Nanobody design against a Blastococcus DMP19 domain protein

The target is the DNA mimic protein DMP19 C-terminal domain-containing protein of Blastococcus sp. TF02-9, or possibly one domain of it.

Target sequence: MGHRVLGHPWRTGALPRVVCMTSVDVWSLYKTHADDRSLLSPAQRQVMAVCDWRQEVNADGFENYFRAWGGDTAEEALALLPTVLGDDWAKLLREGMDLLGSPYPIDADSRTNRIDQGQFTDALNGLDERFYALEGSTDADARLNDFVRTEAVGEWPPQNRGPERSFFGRLRRQR

Starting nanobody sequence: DVQLQASGGGSVQAGGSLRLSCVASQNIFSFQSMGWYRQVPGSQRERVALIFRGFPFYAGSVEGRFTISRDNAKNSIYLQMNNLKPEDSAVYYCRAIDGEKYWGQGTQVTVSS

Predicted starting complex, target first:
């Protein structure tokens, strides 16, 4: 049992930094920080972007990801994926982004217009199946949890969260 | 093929509670995610709650009132719905992802003023 952490571990009854670092997971960080990323470092924002992608596709697939505000951060997610999850994950997201065109439309309205004008349903469904296969064959949570504990990611900002606690974002009614 | 059976819907007055259940035909421990969705006639199906890797996520409109939970021994997830409002009236669907998306049959929830 490690009592020693940065600062004074006995402030919480000798509960060490080890408990804090090993008990915090990426989805807890996502719940805390997803709605206000203004104080996050570039690496922390990239982690949030990978979480945007994973939670949206696991909720409703790639089409939902691209229609929602979660798709706004696809380029940040793509930048981190080779390092944390590997090239097969990065290739999958890049293929989805390429369906929507080059340059990738950063705003949700532009992505929605491209999807509505295109016939991408079969291609997006194929990407969903490949995504679910990768999730089933990879412990992505463990890899992301390991990454967030590195010094490269750094300490996360304090907890003063606003009253808003939306998990699924605000893109329900855009038209 | 995963089969999901949702139950526990019914009629209740505003402020009341209901508990929905969803039983899977196989072990749910390995499922990538499970969740609850709802649909009002004439509208698109909307997300309510999701368990992904054991971590719960909620739509803003239900946070603080609804609680999703999982019982691996019974191959089930639940949705405890408290302080129900008329706008919560909908057909509620259970969904699982295990390589593919699987949908259960809906269960009707009706909340009276």
């Amino acid at each position: 049992m490690g009592h020693r952490v940065l600062g004074h571990p006995w402030r919480t009854g000798a509960l060490p930094r080890v408990v804090c670092m090993t008990s915090v997971d990426v989805w807890s960080l996502y719940k805390t920080h997803a709605d206000d990323r203004s104080l996050l470092s570039p690496a922390q924002r990239q982690v949030m972007a990978v979480c945007d992608w994973r939670q949206e596709v696991n909720a409703d697939g790639f089409e939902n990801y691209f229609r929602a505000w979660g798709g706004d951060t696809a380029e940040e997610a793509l930048a981190l994926l080779p390092t944390v999850l590997g090239d097969d994950w990065a290739k999958l997201l890049r293929e989805g982004m390429d369906l929507l065109g080059s340059p990738y439309p950063i705003d949700a309205d532009s992505r929605t217009n491209r999807i509505d004008q295109g016939q991408f349903t079969d291609a997006l469904n194929g990407l969903d199946e490949r995504f679910y296969a990768l999730e089933g064959s990879t412990d992505a949570d463990a890899r992301l949890n390991d990454f967030v504990r590195t010094e490269a990611v750094g300490e996360w900002p304090p907890q003063n969260r606003g009253p808003e606690r939306s998990f699924f974002g605000r893109l329900r009614r855009q038209r | 093929d995963v089969q999901l059976q949702a139950s526990g819907g019914g009629s209740v007055q505003a402020g009341g509670s209901l508990r929905l259940s969803c039983v899977a035909s196989q072990n749910i421990f390995s499922f990538q995610s499970m969740g609850w969705y709802r649909q009002v006639p004439g509208s698109q199906r909307e997300r309510v709650a999701l368990i992904f890797r054991g971590f719960p996520f909620y739509a803003g409109s239900v946070e603080g009132r609804f609680t999703i939970s999982r019982d691996n021994a019974k191959n089930s997830i639940y949705l405890q719905m408290n302080n129900l409002k008329p706008e919560d009236s909908a057909v509620y669907y259970c969904r699982a992802i295990d390589g593919e998306k699987y949908w259960g049959q809906g269960t009707q929830v009706t909340v009276s003023s």

The target site combines aromatic residues (W27, Y132, F167, F168), acids (E56, D60, D128, E129, E135, D141), the basic R54 and accessible backbone from N58 to D60. Numbering runs sequentially along each chain and follows no antibody scheme. All structures and binding effects here are computed rather than measured. Each mutant is compared with the baseline, the best design so far, which is initially the starting nanobody.

Predicted affinity after F57→L/I97→N stands below that of the baseline. The binder's F57, in CDR2, rests against target W27, Y30 and F167, and its I97, in CDR3, against target N58 and Y132. Both replacements remove nonpolar surface, a plausible cost, though the mutant cannot be placed reliably.

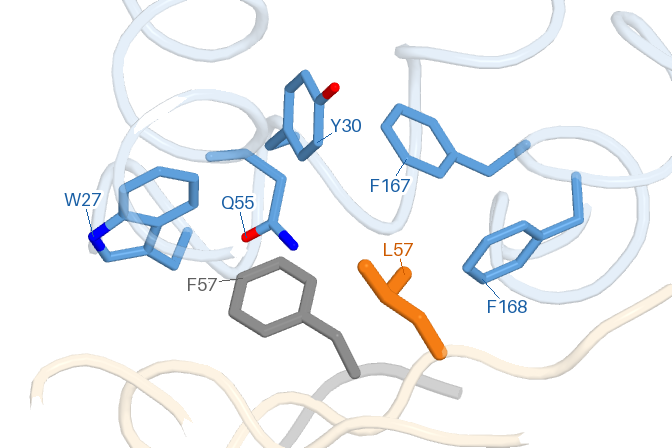
F57→L beside target W27, Y30 and F167, with the old side chain gray, the new one orange and target residues blue. Each close-up shows one of several predicted models, with close polar atoms joined by dashes; the text goes by what most predictions agree on, which may be fewer bonds.

Flag on F52→Y/R95→Y: a large predicted affinity loss. In the baseline, CDR2's F52 lies against target W27, R54 and N58, while CDR3's R95 hydrogen-bonds to the backbone of target A59. The new contacts are uncertain, but tyrosine may crowd the first site or miss the bond at the second.

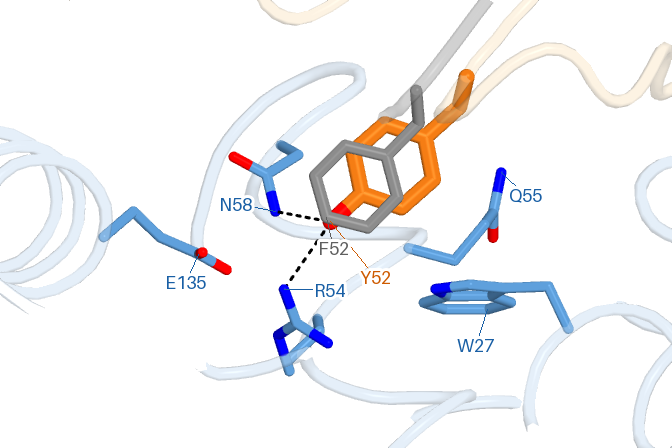
F52→Y with target W27, R54 and N58.

For F57→V/G99→M, the computed call is that binding is sharply down. Valine probably cannot span the target aromatics that binder F57 reaches, while G99 in CDR3 only grazes target E129 and Y132. No dependable pose shows where methionine goes.

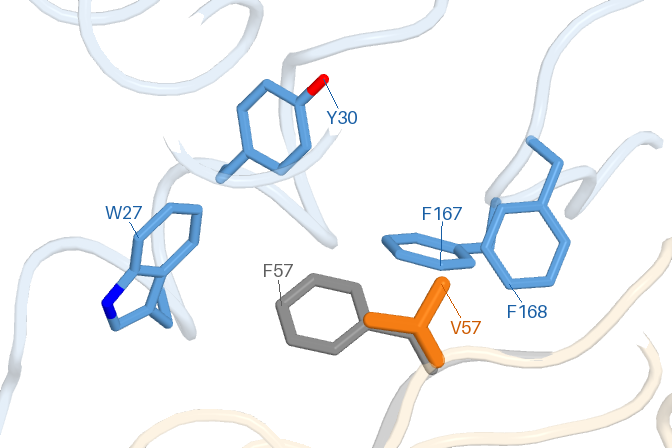
F57→V laid onto the earlier design's pose, with target W27, Y30, F167 and F168.

Modelled affinity after L50→V/F52→S falls below the baseline's. CDR2's L50 touches target A59 and F167, complementing the binder's F52. Shrinking both may leave gaps, although the resulting arrangement is unresolved.

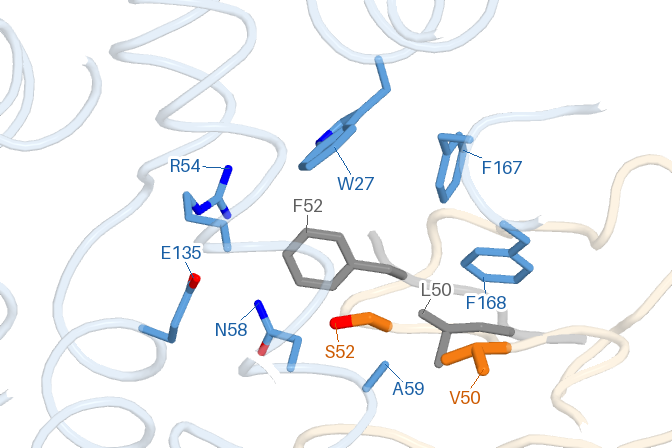
L50→V/F52→S with target W27, N58, A59 and F167.

The flag on A59→V/I97→F is a predicted loss of affinity. The binder's A59, in CDR2, sits against target F168, and its I97 meets target N58 and Y132. Either spot may lack room for more bulk, but the mutant's placement is too uncertain to tell.

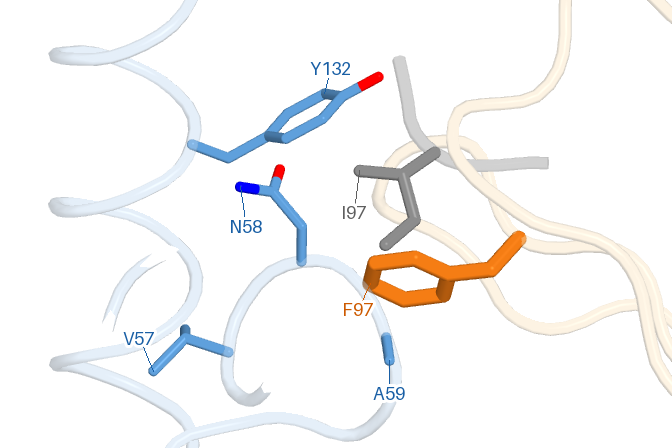
I97→F with target N58, A59 and Y132.

Here is the call for F55→Y/F57→Y: predicted binding is far down. Both CDR2 rings contact target W27, and F55 also meets target S28. Tyrosine keeps the rings, so an added hydroxyl, which is costly to bury unpaired, may be the problem. No firm pose confirms this.

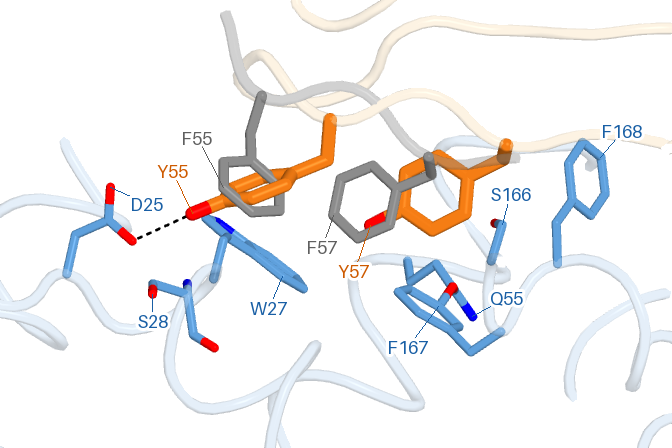
F55→Y/F57→Y with target W27, S28 and F167.

Expected affinity after F57→V/Y58→M stands far below the baseline's. The binder again gives up the F57 ring, along with CDR2's Y58, which only brushes target R165 through F168. The new geometry is unclear, but the shared valine is a likely contributor in both mutants that carry it.

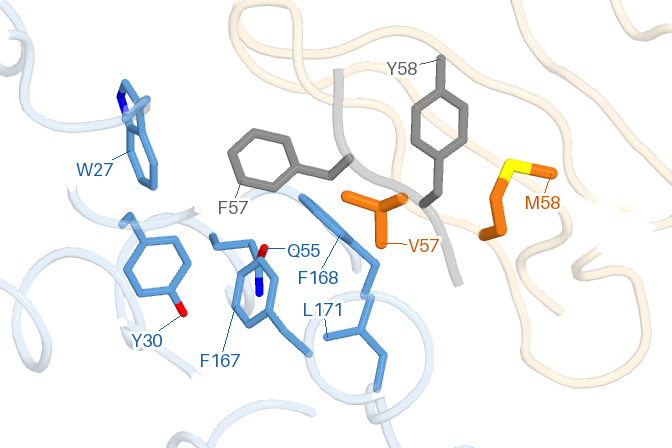
F57→V/Y58→M with target W27, Y30, F167 and F168.

Q32→L/K101→H is flagged for a large predicted drop in affinity. CDR1's Q32 hydrogen-bonds to the backbone of target Y132. CDR3's K101 bonds to the backbone of target D60 and forms a salt bridge with target D128. The mutant has no reliable pose, but leucine's side chain cannot hydrogen-bond, and histidine is short and mostly neutral.

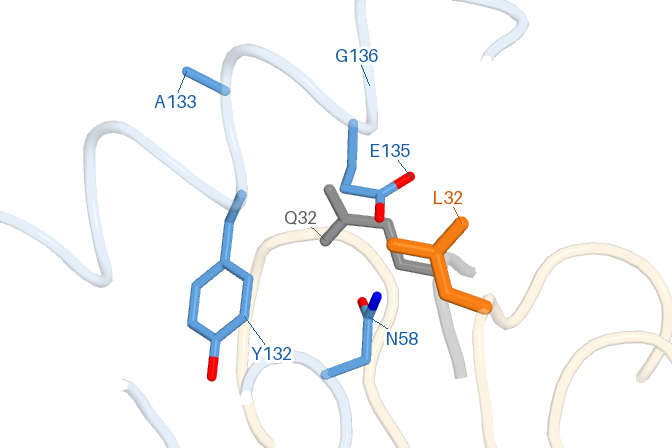
Q32→L with target N58, Y132 and E135.

The call for F52→Y/R53→N is that modelled binding is steeply down. CDR2's R53 forms salt bridges with target E135 and D141, though it also lies near the positive target R54. Asparagine removes attraction and repulsion alike. With the new contacts unknown, its effect cannot be separated from the tyrosine's.

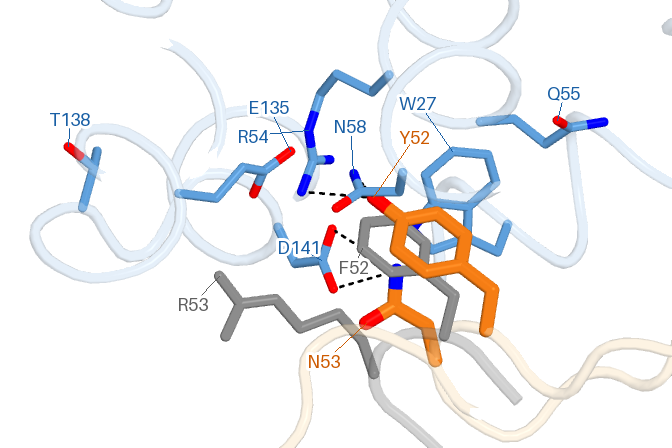
F52→Y/R53→N with target W27, R54, E135 and D141.

After G99→I/K101→R, computed affinity sits below the baseline's. Arginine preserves the charge that binder K101 offers target D128, so its broader tip or the added bulk at binder position 99 may be responsible. The uncertain pose leaves both possibilities open.

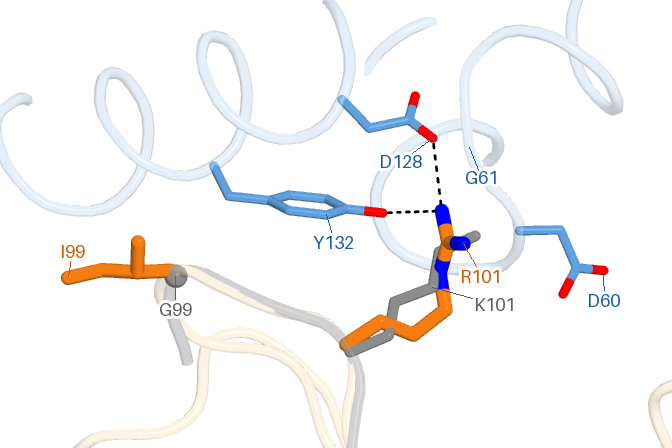
G99→I/K101→R with target D60, D128 and Y132.

Flag on F55→R/R95→F: a large expected affinity loss. A charge replaces the binder ring beside target W27, and a nonpolar ring replaces the hydrogen-bond donor to target A59. Both seem chemically mismatched, though no trustworthy pose emerges.

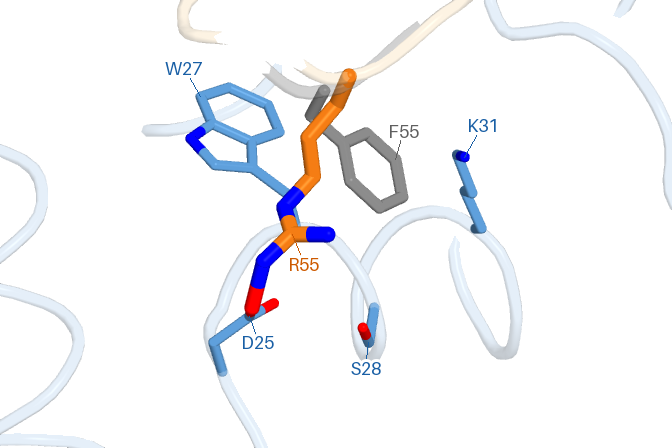
F55→R with target D25, W27, S28 and K31.

For A59→L/R95→Y, the prediction is that binding is down. Leucine may crowd target F168, and tyrosine may fail to reproduce binder R95's bond to the target backbone. Both readings rest on baseline contacts, since the mutant's are undetermined.

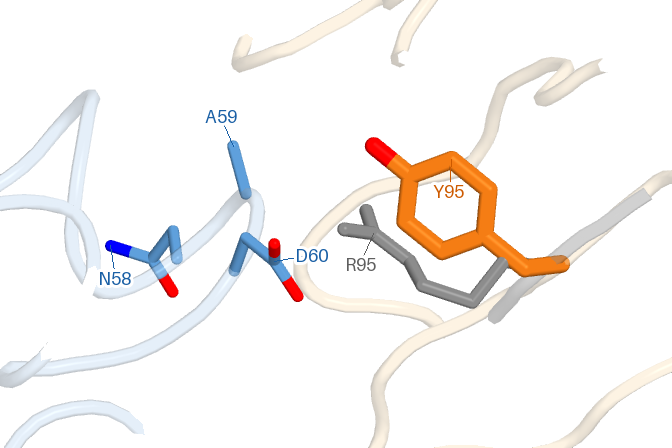
R95→Y with target N58, A59 and D60.

Predicted affinity after F57→L/Y58→Q lies far below the baseline's. The binder loses adjacent rings near target F167 and cannot be positioned with confidence. The drop exceeds that of F57→L/I97→N, hinting that Y58 matters more than its light contact suggests.

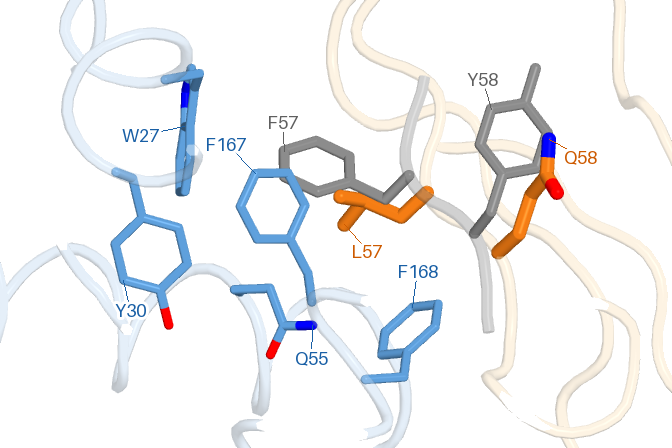
F57→L/Y58→Q with target W27, Y30, F167 and F168.

The flag on Q32→T/F57→M is a large computed loss of affinity. Threonine may not reach the backbone of target Y132, and methionine lacks the flat face that F57 offers target W27 and F167. Where either settles is unclear.

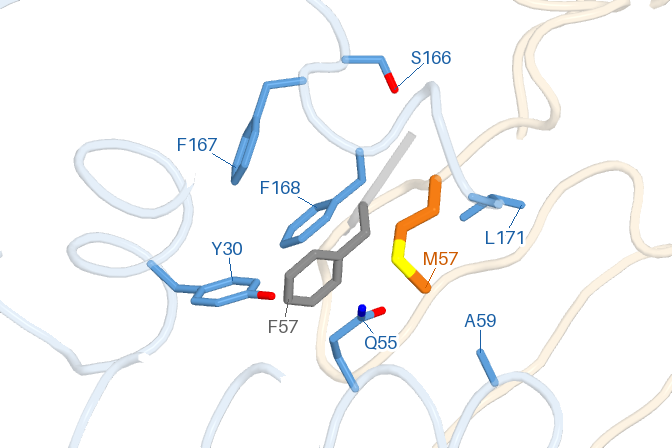
F57→M with target Y30, F167 and F168.

Here is the call for Q32→N/R53→S: predicted binding is far up, and this mutant becomes the baseline. Binder N32 keeps the backbone hydrogen bond to target Y132 but no longer packs against that residue. Binder S53 trades the salt bridges for a hydrogen bond to target D141 and contact with target W27. Elsewhere, binder R47 gains a salt bridge to target D60, binder F52 gains contact with target E135, and binder F57 loses target Y30. A small neutral residue may fit better beside target R54, but neither replacement is tested alone, and removing that charge is not enough in F52→Y/R53→N.

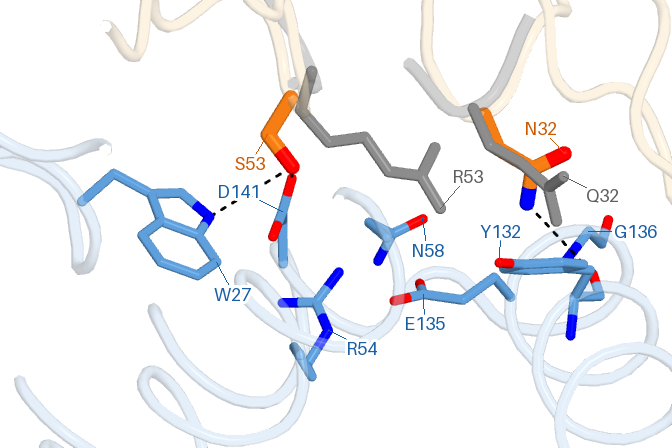
Q32→N/R53→S with target W27, R54, Y132 and D141.

Modelled affinity after D98→S/G99→R stands above that of the new baseline, and both CDR3 replacements are kept. Binder D98 has no steady target contact, whereas S98 skims target Y132. R99, like the glycine, only grazes target E129 and Y132. These contacts do not explain the gain, though a more positive loop may suit the nearby target acids.

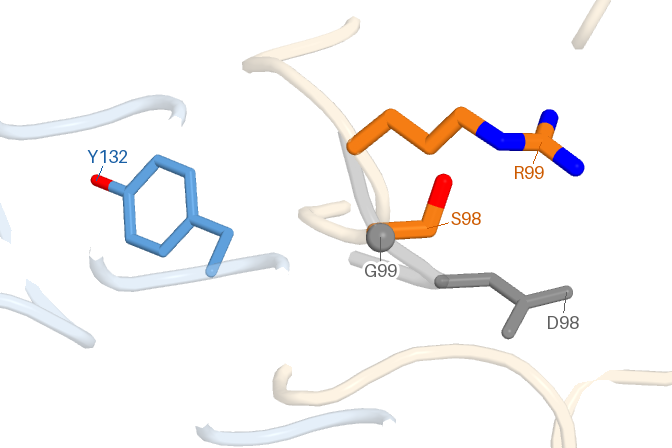
D98→S/G99→R with target Y132.

The best design overall carries Q32→N/R53→S/D98→S/G99→R. Its predicted binding is far better than the starting nanobody's, with moderate confidence in the modelled interface.

Final sequence: DVQLQASGGGSVQAGGSLRLSCVASQNIFSFNSMGWYRQVPGSQRERVALIFSGFPFYAGSVEGRFTISRDNAKNSIYLQMNNLKPEDSAVYYCRAISREKYWGQGTQVTVSS

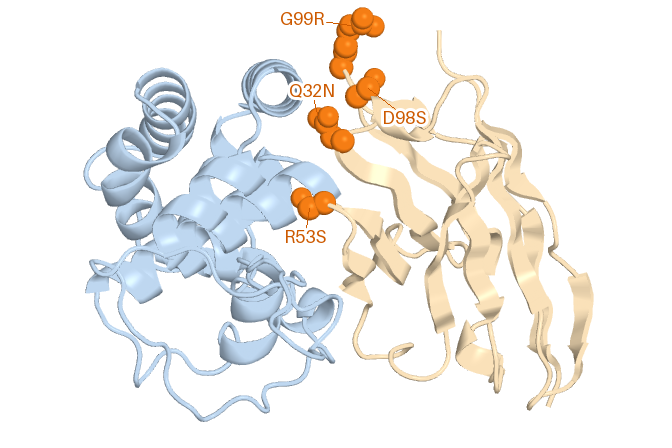
The final complex, with the target pale blue, the binder pale orange and side chains that differ from the start as orange spheres.

The predictions favor a binder with phenylalanines at 52, 55 and 57 around target W27, with F57 also reaching target F167 and F168. They favor keeping the binder's L50, Y58 and small A59 nearby, and I97 against target Y132. Polar binder side chains hold the target backbone: N32 at Y132, S33 at N58, Y37 and R95 at A59, and K101 at D60. The binder's R47, R95 and K101 supply positive charge for the patch formed by target E56, D60 and D128. The favored pairs are N32 with a small, polar S53 facing target D141, and a neutral S98 with a basic R99.

The predictions argue against replacing the CDR2 phenylalanines, even with tyrosine, putting aromatics at binder 95, enlarging binder A59 or exchanging K101. Because every mutant changes two positions, these preferences for individual residues remain inferences.